User: The target is the molybdopterin synthase catalytic subunit from the Bacteroidota/Chlorobiota group.

Target sequence: MIETVIVSEPINPGRLVERVVDPSVGGIASFVGTVRDSSGKRERGERVKRLEYEAYTPMAEGEMQKIAREAVERFGVVKVIVHHRVGVLQISEVAVCIAVGTPHRDAAFDACRYLIEELKKRVPIWKKEVFNDGAEWVDPRP

Starting minibinder: NPKLRRVARALRRARSEEDVEEWLDDYEDDLEELAEEADEIDDEDKEELAEAMEEAFNNPDVFEENGSILIRAIELIVGPGRAREALKKAVRNR

Co-folded model of the target and the binder:
């Protein structure tokens, strides 16, 4: 089971973890990316007020699905869910959640790591940091 | 920047998804070098590359099969704002 979705509503990571439970799954790994109030682009003292994410959903979901299929083939993933939120996100809200279920724990960790690293590298999702005095689109380079 | 103009001209000549895949492979090192020196590239050259990408997106197979990889590679050179605008324009024109 593969589910790769761009969502507009808040993400509940606990619900996604529950959905990758399976009789053949003995390891579940998850990554939860949350909104921080610090910026790599502005001076340390300036606080990020909120984030705004944009994506073209068909293209983003298509690439996310390719990445998820690669994880299934490479690591023997039984179930995987990847949700990335778009729209306006407040500090501490969940921007991305990955939940992956495999027979054994080593593959779960490897697959989860692969999924988030490839997502950040390949999926065109733009992040805008909003400050008190303006906003800037963030360069996605690692 | 002669490297950038060469890369952009080659992209404009791609006619298929296979051509764009070959372009990505052939110019991988050049694209990495351009991304590293992006702050030193003038806006006119960056605009030429962004327009080449917009022209490539006119082919639906390229947009659907190569769009994600292409926009990510070029964004590192032209910046996230211009790459985002190029995608929005391509979507409106479909």
């Amino acid at each position: 089971m593969i589910e790769t979705v761009i969502v507009s509503e808040p993400i509940n990571p606990g619900r996604l973890v529950e959905r990758v439970v399976d009789p053949s799954v003995g390891g579940i790994a998850s990554f939860v990316g949350t909104v921080r109030d610090s910026s790599g682009k502005r001076e340390r003292g300036e606080r990020v007020k909120r984030l705004e994410y944009e994506a073209y959903t068909p293209m983003a979901e298509g690439e996310m699905q390719k990445i998820a299929r690669e994880a299934v083939e490479r690591f023997g993933v039984v179930k995987v869910i990847v949700h990335h939120r778009v729209g306006v996100l407040q500090i501490s809200e969940v921007a991305v959640c990955i939940a992956v279920g495999t027979p054994h724990r080593d593959a779960a960790f490897d697959a989860c790591r692969y999924l988030i690293e490839e997502l950040k590298k390949r999926v065109p999702i733009w992040k805008k940091e909003v400050f008190n005095d303006g906003a800037e689109w963030v360069d996605p380079r690692p | 920047n002669p490297k950038l103009r060469r890369v952009a001209r080659a992209l404009r000549r791609a006619r298929s998804e296979e051509d764009v895949e070959e372009w990505l492979d052939d110019y991988e090192d050049d694209l990495e070098e351009l991304a590293e020196e992006a702050d030193e590239i003038d806006d006119e050259d960056k605009e030429e590359l962004a327009e080449a990408m917009e022209e490539a997106f006119n082919n639906p197979d390229v947009f659907e099969e190569n769009g994600s990889i292409l926009i990510r590679a070029i964004e590192l050179i032209v910046g996230p704002g211009r790459a985002r605008e190029a995608l929005k324009k391509a979507v409106r024109n479909r």

All structures here are predicted, and the binding outcomes are computed from their interfaces rather than measured.

What's the likely effect of R72W, E75W, R84W and V91H? The original arginines bond to the target's Val123 backbone and Glu54, respectively, while the glutamate bonds to its Trp126 and the valine touches its Tyr56.

Model: Likely a large loss in binding, so the starting design stays as the template. The mutant cannot be placed reliably. Three bulky rings probably fit poorly where polar bonds were, though no single substitution can be blamed.

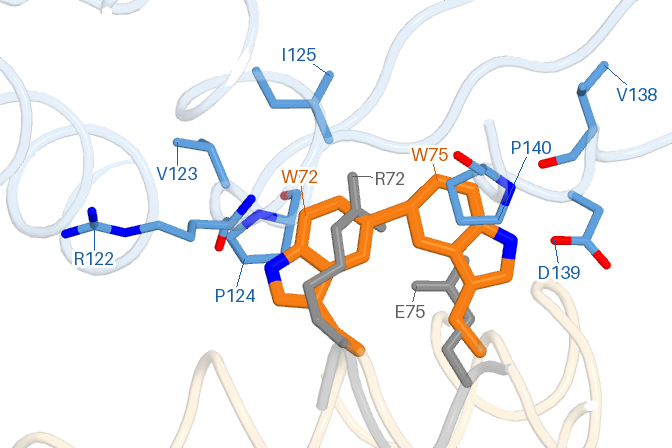
R72W and E75W overlaid on the template's pose near target Arg122, Val123 and Pro140, with old side chains gray, new ones orange and target residues blue. In every panel, a dashed line is a polar contact in that particular model; a bond that most other predictions lack is treated as absent in the text.

User: Binder Gly67 only grazes target Met59. Would G67W outcompete the template?

Model: No, it is predicted to lose badly. No dependable binding position emerges, perhaps because there is too little room for tryptophan.

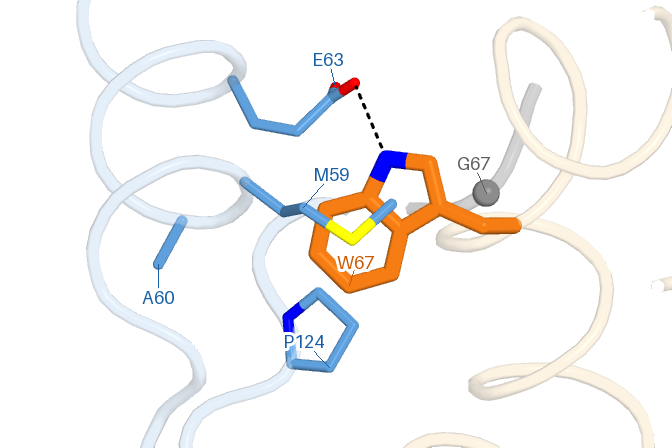
G67W beside target Met59, Ala60, Glu63 and Pro124.

User: Binder Ile74 makes no lasting target contact. Does I74V retain less affinity than the template?

Model: No, it is predicted to hold more, and becomes the template. Valine makes no lasting contact either, so the contacts don't explain the gain.

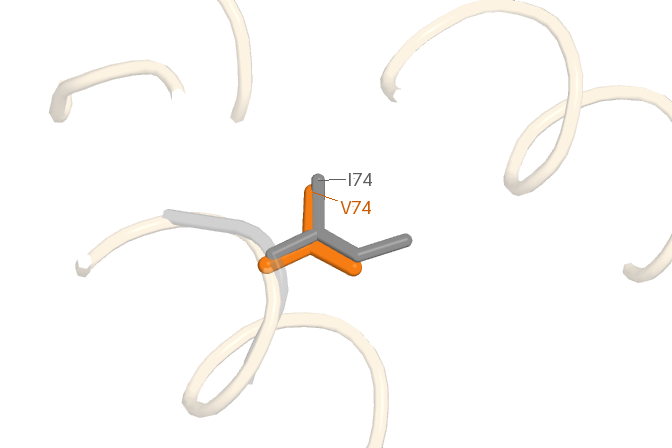
I74V, with no target residue near enough to draw.

User: Is F57L with I71V better, worse or the same? Binder Phe57 has no consistent target partner, while Ile71 rests against target Met59 and Trp126.

Model: Better in the prediction, and both substitutions carry forward. Binder Leu57 still lacks a partner, but Val71 keeps both contacts and adds target Pro124. Binder Arg72 shifts its backbone bonding from target Val123 and Ile125 to Lys120. The smaller valine may let helix 4 settle differently, though either substitution could be responsible.

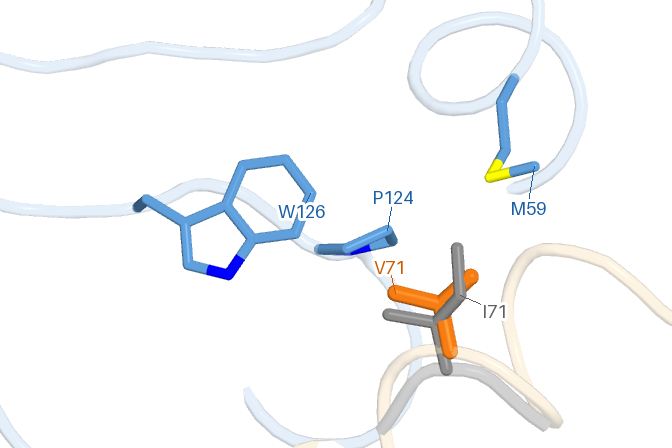
I71V among target Met59, Pro124 and Trp126.

User: Binder Ser68 touches target Met59 and Glu63 and hydrogen-bonds to the Arg122 backbone. What should S68A do?

Model: Likely no real change in binding, so the template keeps serine. Alanine gives up the hydrogen bond but adds packing against target Pro124, possibly an even trade.

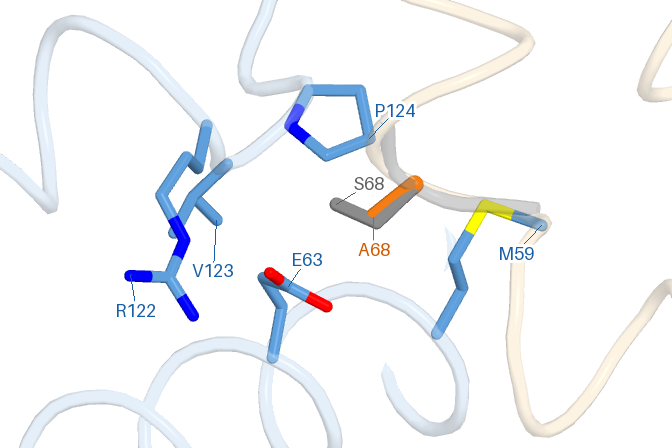
S68A near target Met59, Glu63, Arg122 and Pro124.

User: Binder Arg84 pairs with target Glu54 and lies against its Trp126 and Trp137, while binder Leu87 touches target Met59 and Trp126. Would R84K with L87M outcompete the template?

Model: No, it is expected to lose. Lysine keeps the salt bridge and both tryptophan contacts, and methionine adds target Tyr56, but binder Glu75 stops packing against target Trp126. Side-chain shape may matter here even when charge and hydrophobicity are preserved.

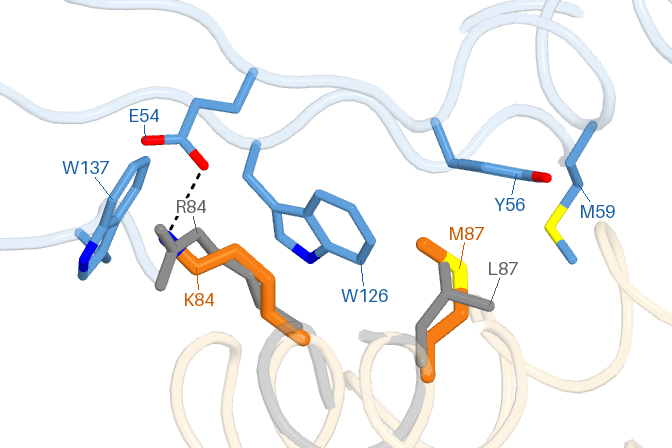
R84K and L87M facing target Glu54, Tyr56, Met59, Trp126 and Trp137.

User: Does D26E with S68A retain less affinity? Binder Asp26 has no regular target contact, and Ser68 still bonds to the target's Arg122 backbone.

Model: No, predicted affinity is about the same, and neither is kept. The glutamate finds no steady partner, and alanine again exchanges the bond for contact with target Pro124, suggesting that bond is dispensable.

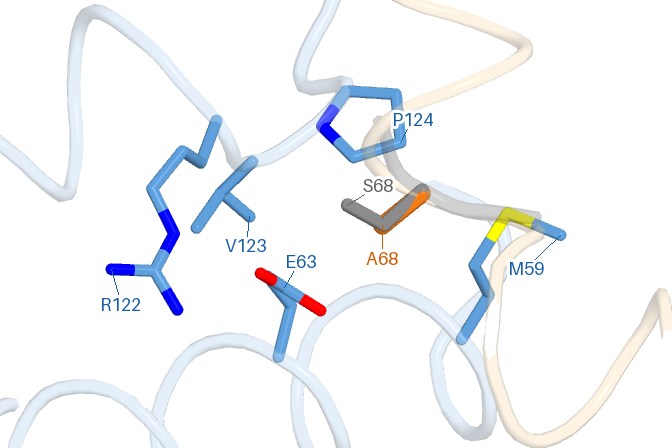
S68A alongside target Met59, Glu63, Arg122 and Pro124.

User: How does a mutant with S68D, V71W, E75R and R84I compare? The current residues contact target Glu63, Pro124, Trp126 and Glu54, respectively, among others.

Model: Far worse in predicted binding, with no trustworthy placement. Aspartate might repel target Glu63, tryptophan might crowd the interface, and isoleucine cannot form a salt bridge, but these effects can't be separated.

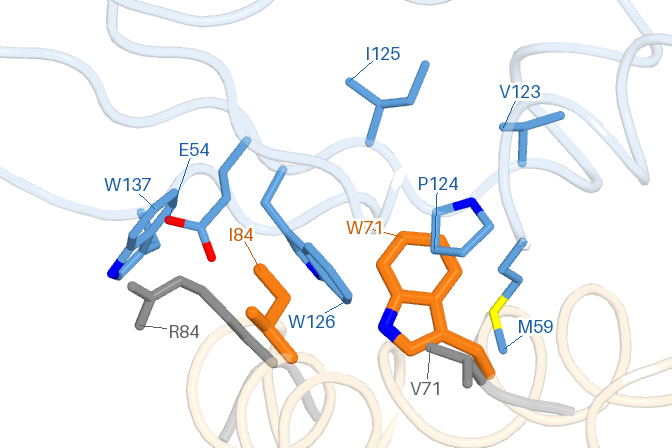
R84I and V71W overlaid on the template's pose near target Glu54, Met59, Pro124 and Trp126.

User: What's the likely effect of F63M, S68A, I69L and R94Q? The phenylalanine touches target Tyr56 and Met59, the serine and isoleucine both meet target Arg122, and the arginine has no stable target contact.

Model: Likely a gain in binding, and all four join the template. Methionine keeps only target Met59, alanine again picks up Pro124, leucine stays against Arg122, and glutamine remains unengaged. Binder Arg72 gains a bond to the target's Lys121 backbone. S68A alone was neutral, so the gain probably needs at least one of the others.

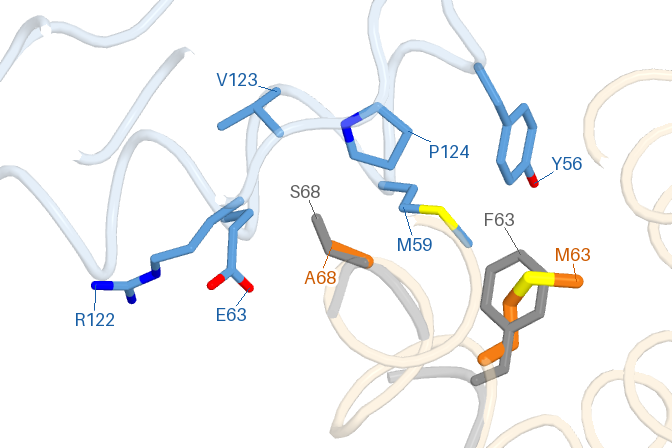
S68A and F63M near target Tyr56, Met59, Glu63 and Pro124.

User: Binder Leu69 leans on target Arg122, and binder Leu87 on target Met59 and Trp126. Would L69R with L87Y outcompete this template?

Model: No, the prediction puts it far behind. Tyrosine adds target Tyr56, but binder positions 69 and 72 both stop packing against target Arg122. Repulsion between arginines is a plausible cause, and tyrosine's bulk may contribute.

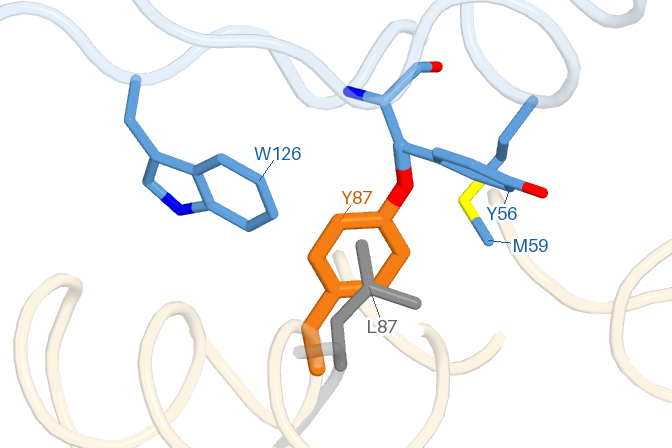
L87Y beside target Tyr56, Met59 and Trp126.

User: Does combining G67W, A68N, R72A and R84Y leave less affinity? The two small residues sit by target Met59, binder Arg72 bonds to the target's Lys120 and Lys121 backbones, and binder Arg84 pairs with target Glu54.

Model: Yes, far less is predicted, and the bound arrangement is uncertain. G67W was already damaging alone, and removing both arginines' polar bonds may compound that.

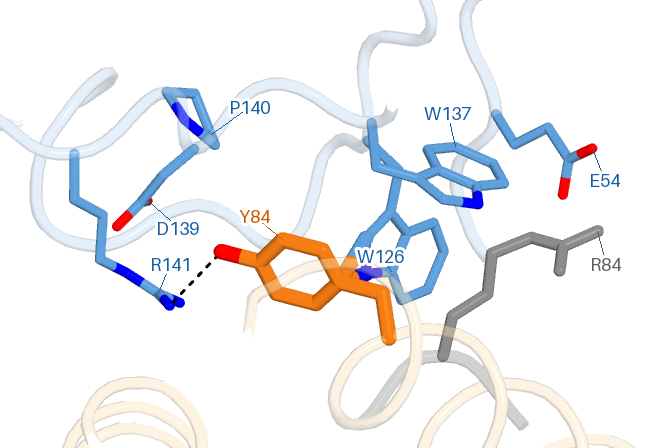
R84Y near target Glu54, Trp126 and Trp137.

User: Is a mutant with A35S, R72M, R84M and L87I better, worse or the same? The alanine's backbone bonds to target Arg141, the arginines make the bonds just described, and the leucine touches target Met59 and Trp126.

Model: Much worse, as modelled. Both methionines pack against the target, but the arginines' hydrogen bonds and salt bridge vanish. Serine loses target Arg141, and isoleucine swaps target Met59 for Tyr56. This suggests that packing alone cannot replace the polar links.

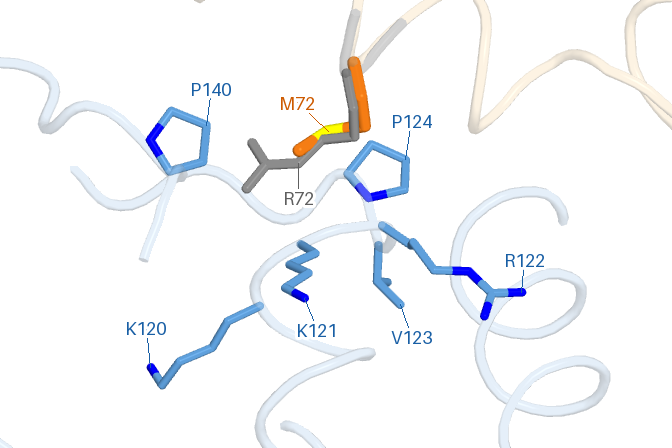
R72M near target Lys120, Lys121, Arg122, Pro124 and Pro140.

User: What should E65D, A68E, L69K and E75T do together? In order, the present residues meet target Lys66, Glu63, Arg122 and Trp126, among others.

Model: Likely a large loss in binding. The new glutamate forms a salt bridge with target Lys66 but sits near the negative Glu63. Aspartate hardly reaches target Lys66, lysine leaves Arg122, and threonine loses Trp126. Like charges and lost bonds probably outweigh the new bridge.

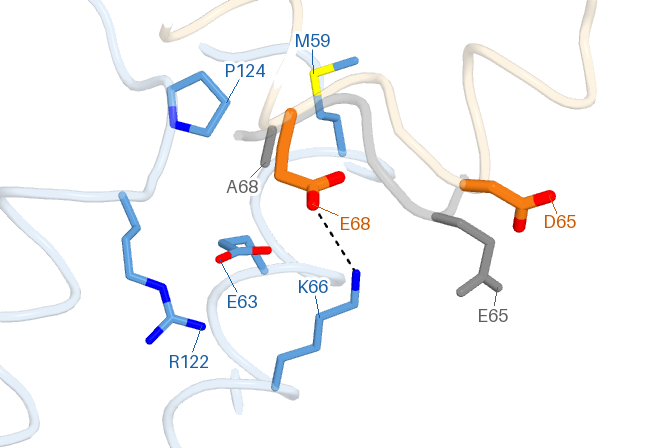
A68E and E65D near target Met59, Glu63 and Lys66.

User: Binder Val71 nestles among target Met59, Pro124 and Trp126. Would V71M outcompete the template?

Model: No, it is predicted to lose by a wide margin. Methionine keeps target Met59 and Trp126 but misses Pro124, and binder Glu75 no longer packs against target Trp126. As a lone substitution, it suggests that this spot suits a compact side chain.

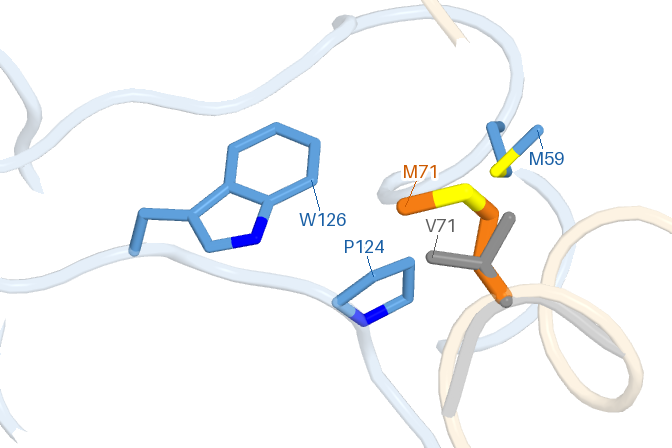
V71M among target Met59, Pro124 and Trp126.

User: Does a mutant with A35E, D39Y, E65Q and G67W retain less affinity? The first two positions bond to target Arg141, the third bonds to its Lys66, and the glycine skims its Met59.

Model: Yes, much less is expected. Tryptophan now contacts target Met59, Ala60, Glu63 and Pro124, but binder Ala68 and Val71 lose target Met59, and the three polar links fade. The ring seems to displace its neighbours.

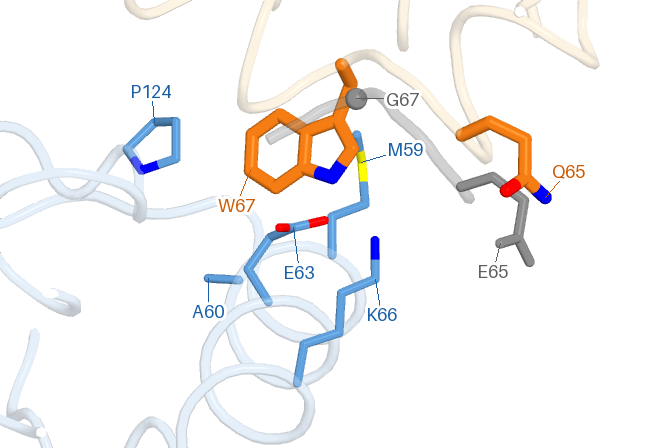
G67W and E65Q near target Met59, Ala60, Glu63 and Lys66.

User: How does M63F with E64I, A68N and E75L compare? The methionine and alanine touch target Met59, binder Glu64 brushes target Lys66, and binder Glu75 bonds to target Trp126.

Model: Predicted binding is far worse, with no convincing complex to inspect. Leucine's side chain cannot hydrogen-bond to target Trp126, and asparagine may be too large for its spot, but the cause is unresolved.

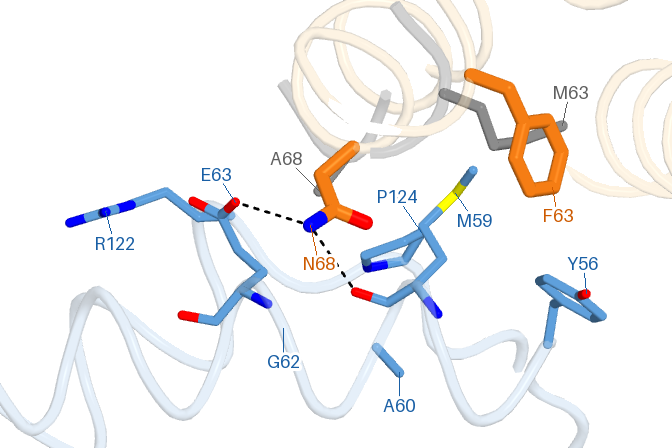
A68N and M63F near target Tyr56, Met59, Glu63 and Pro124.

User: Which design is best overall?

Model: The one carrying F57L, F63M, S68A, I69L, I71V, I74V and R94Q. It is predicted to bind far better than the start, with a confidently modelled interface.

Final sequence: NPKLRRVARALRRARSEEDVEEWLDDYEDDLEELAEEADEIDDEDKEELAEAMEEALNNPDVMEENGALLVRAVELIVGPGRAREALKKAVRNQ

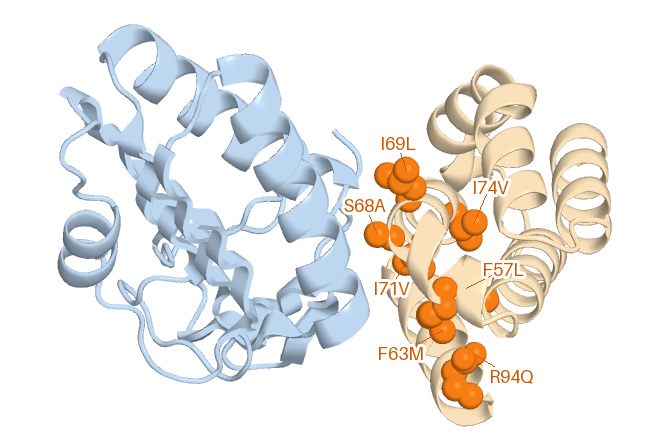
The final complex, with the target pale blue, the binder pale orange and side chains changed from the start as orange spheres.

User: What does this target want from a binder?

Model: The predictions favor compact, nonpolar packing against target Met59, Pro124 and Trp126, supplied by binder helices 4 and 5. That means alanine at binder position 68, where serine also serves, valine at 71 and leucine at 87, with glycine kept at 67. Leucine at 69 lies against target Arg122.

They also favor keeping the surrounding polar links: binder Arg72 to the target's Lys120 and Lys121 backbones, Glu75 to target Trp126, Arg84 to target Glu54, and Asp39 to target Arg141. These positions changed only in combinations, so their individual worth is uncertain.

The clearest things to avoid are tryptophan at binder position 67 and methionine at 71. More tentatively, avoid positive charge at 69, beside target Arg122, and negative charge at 68, beside target Glu63.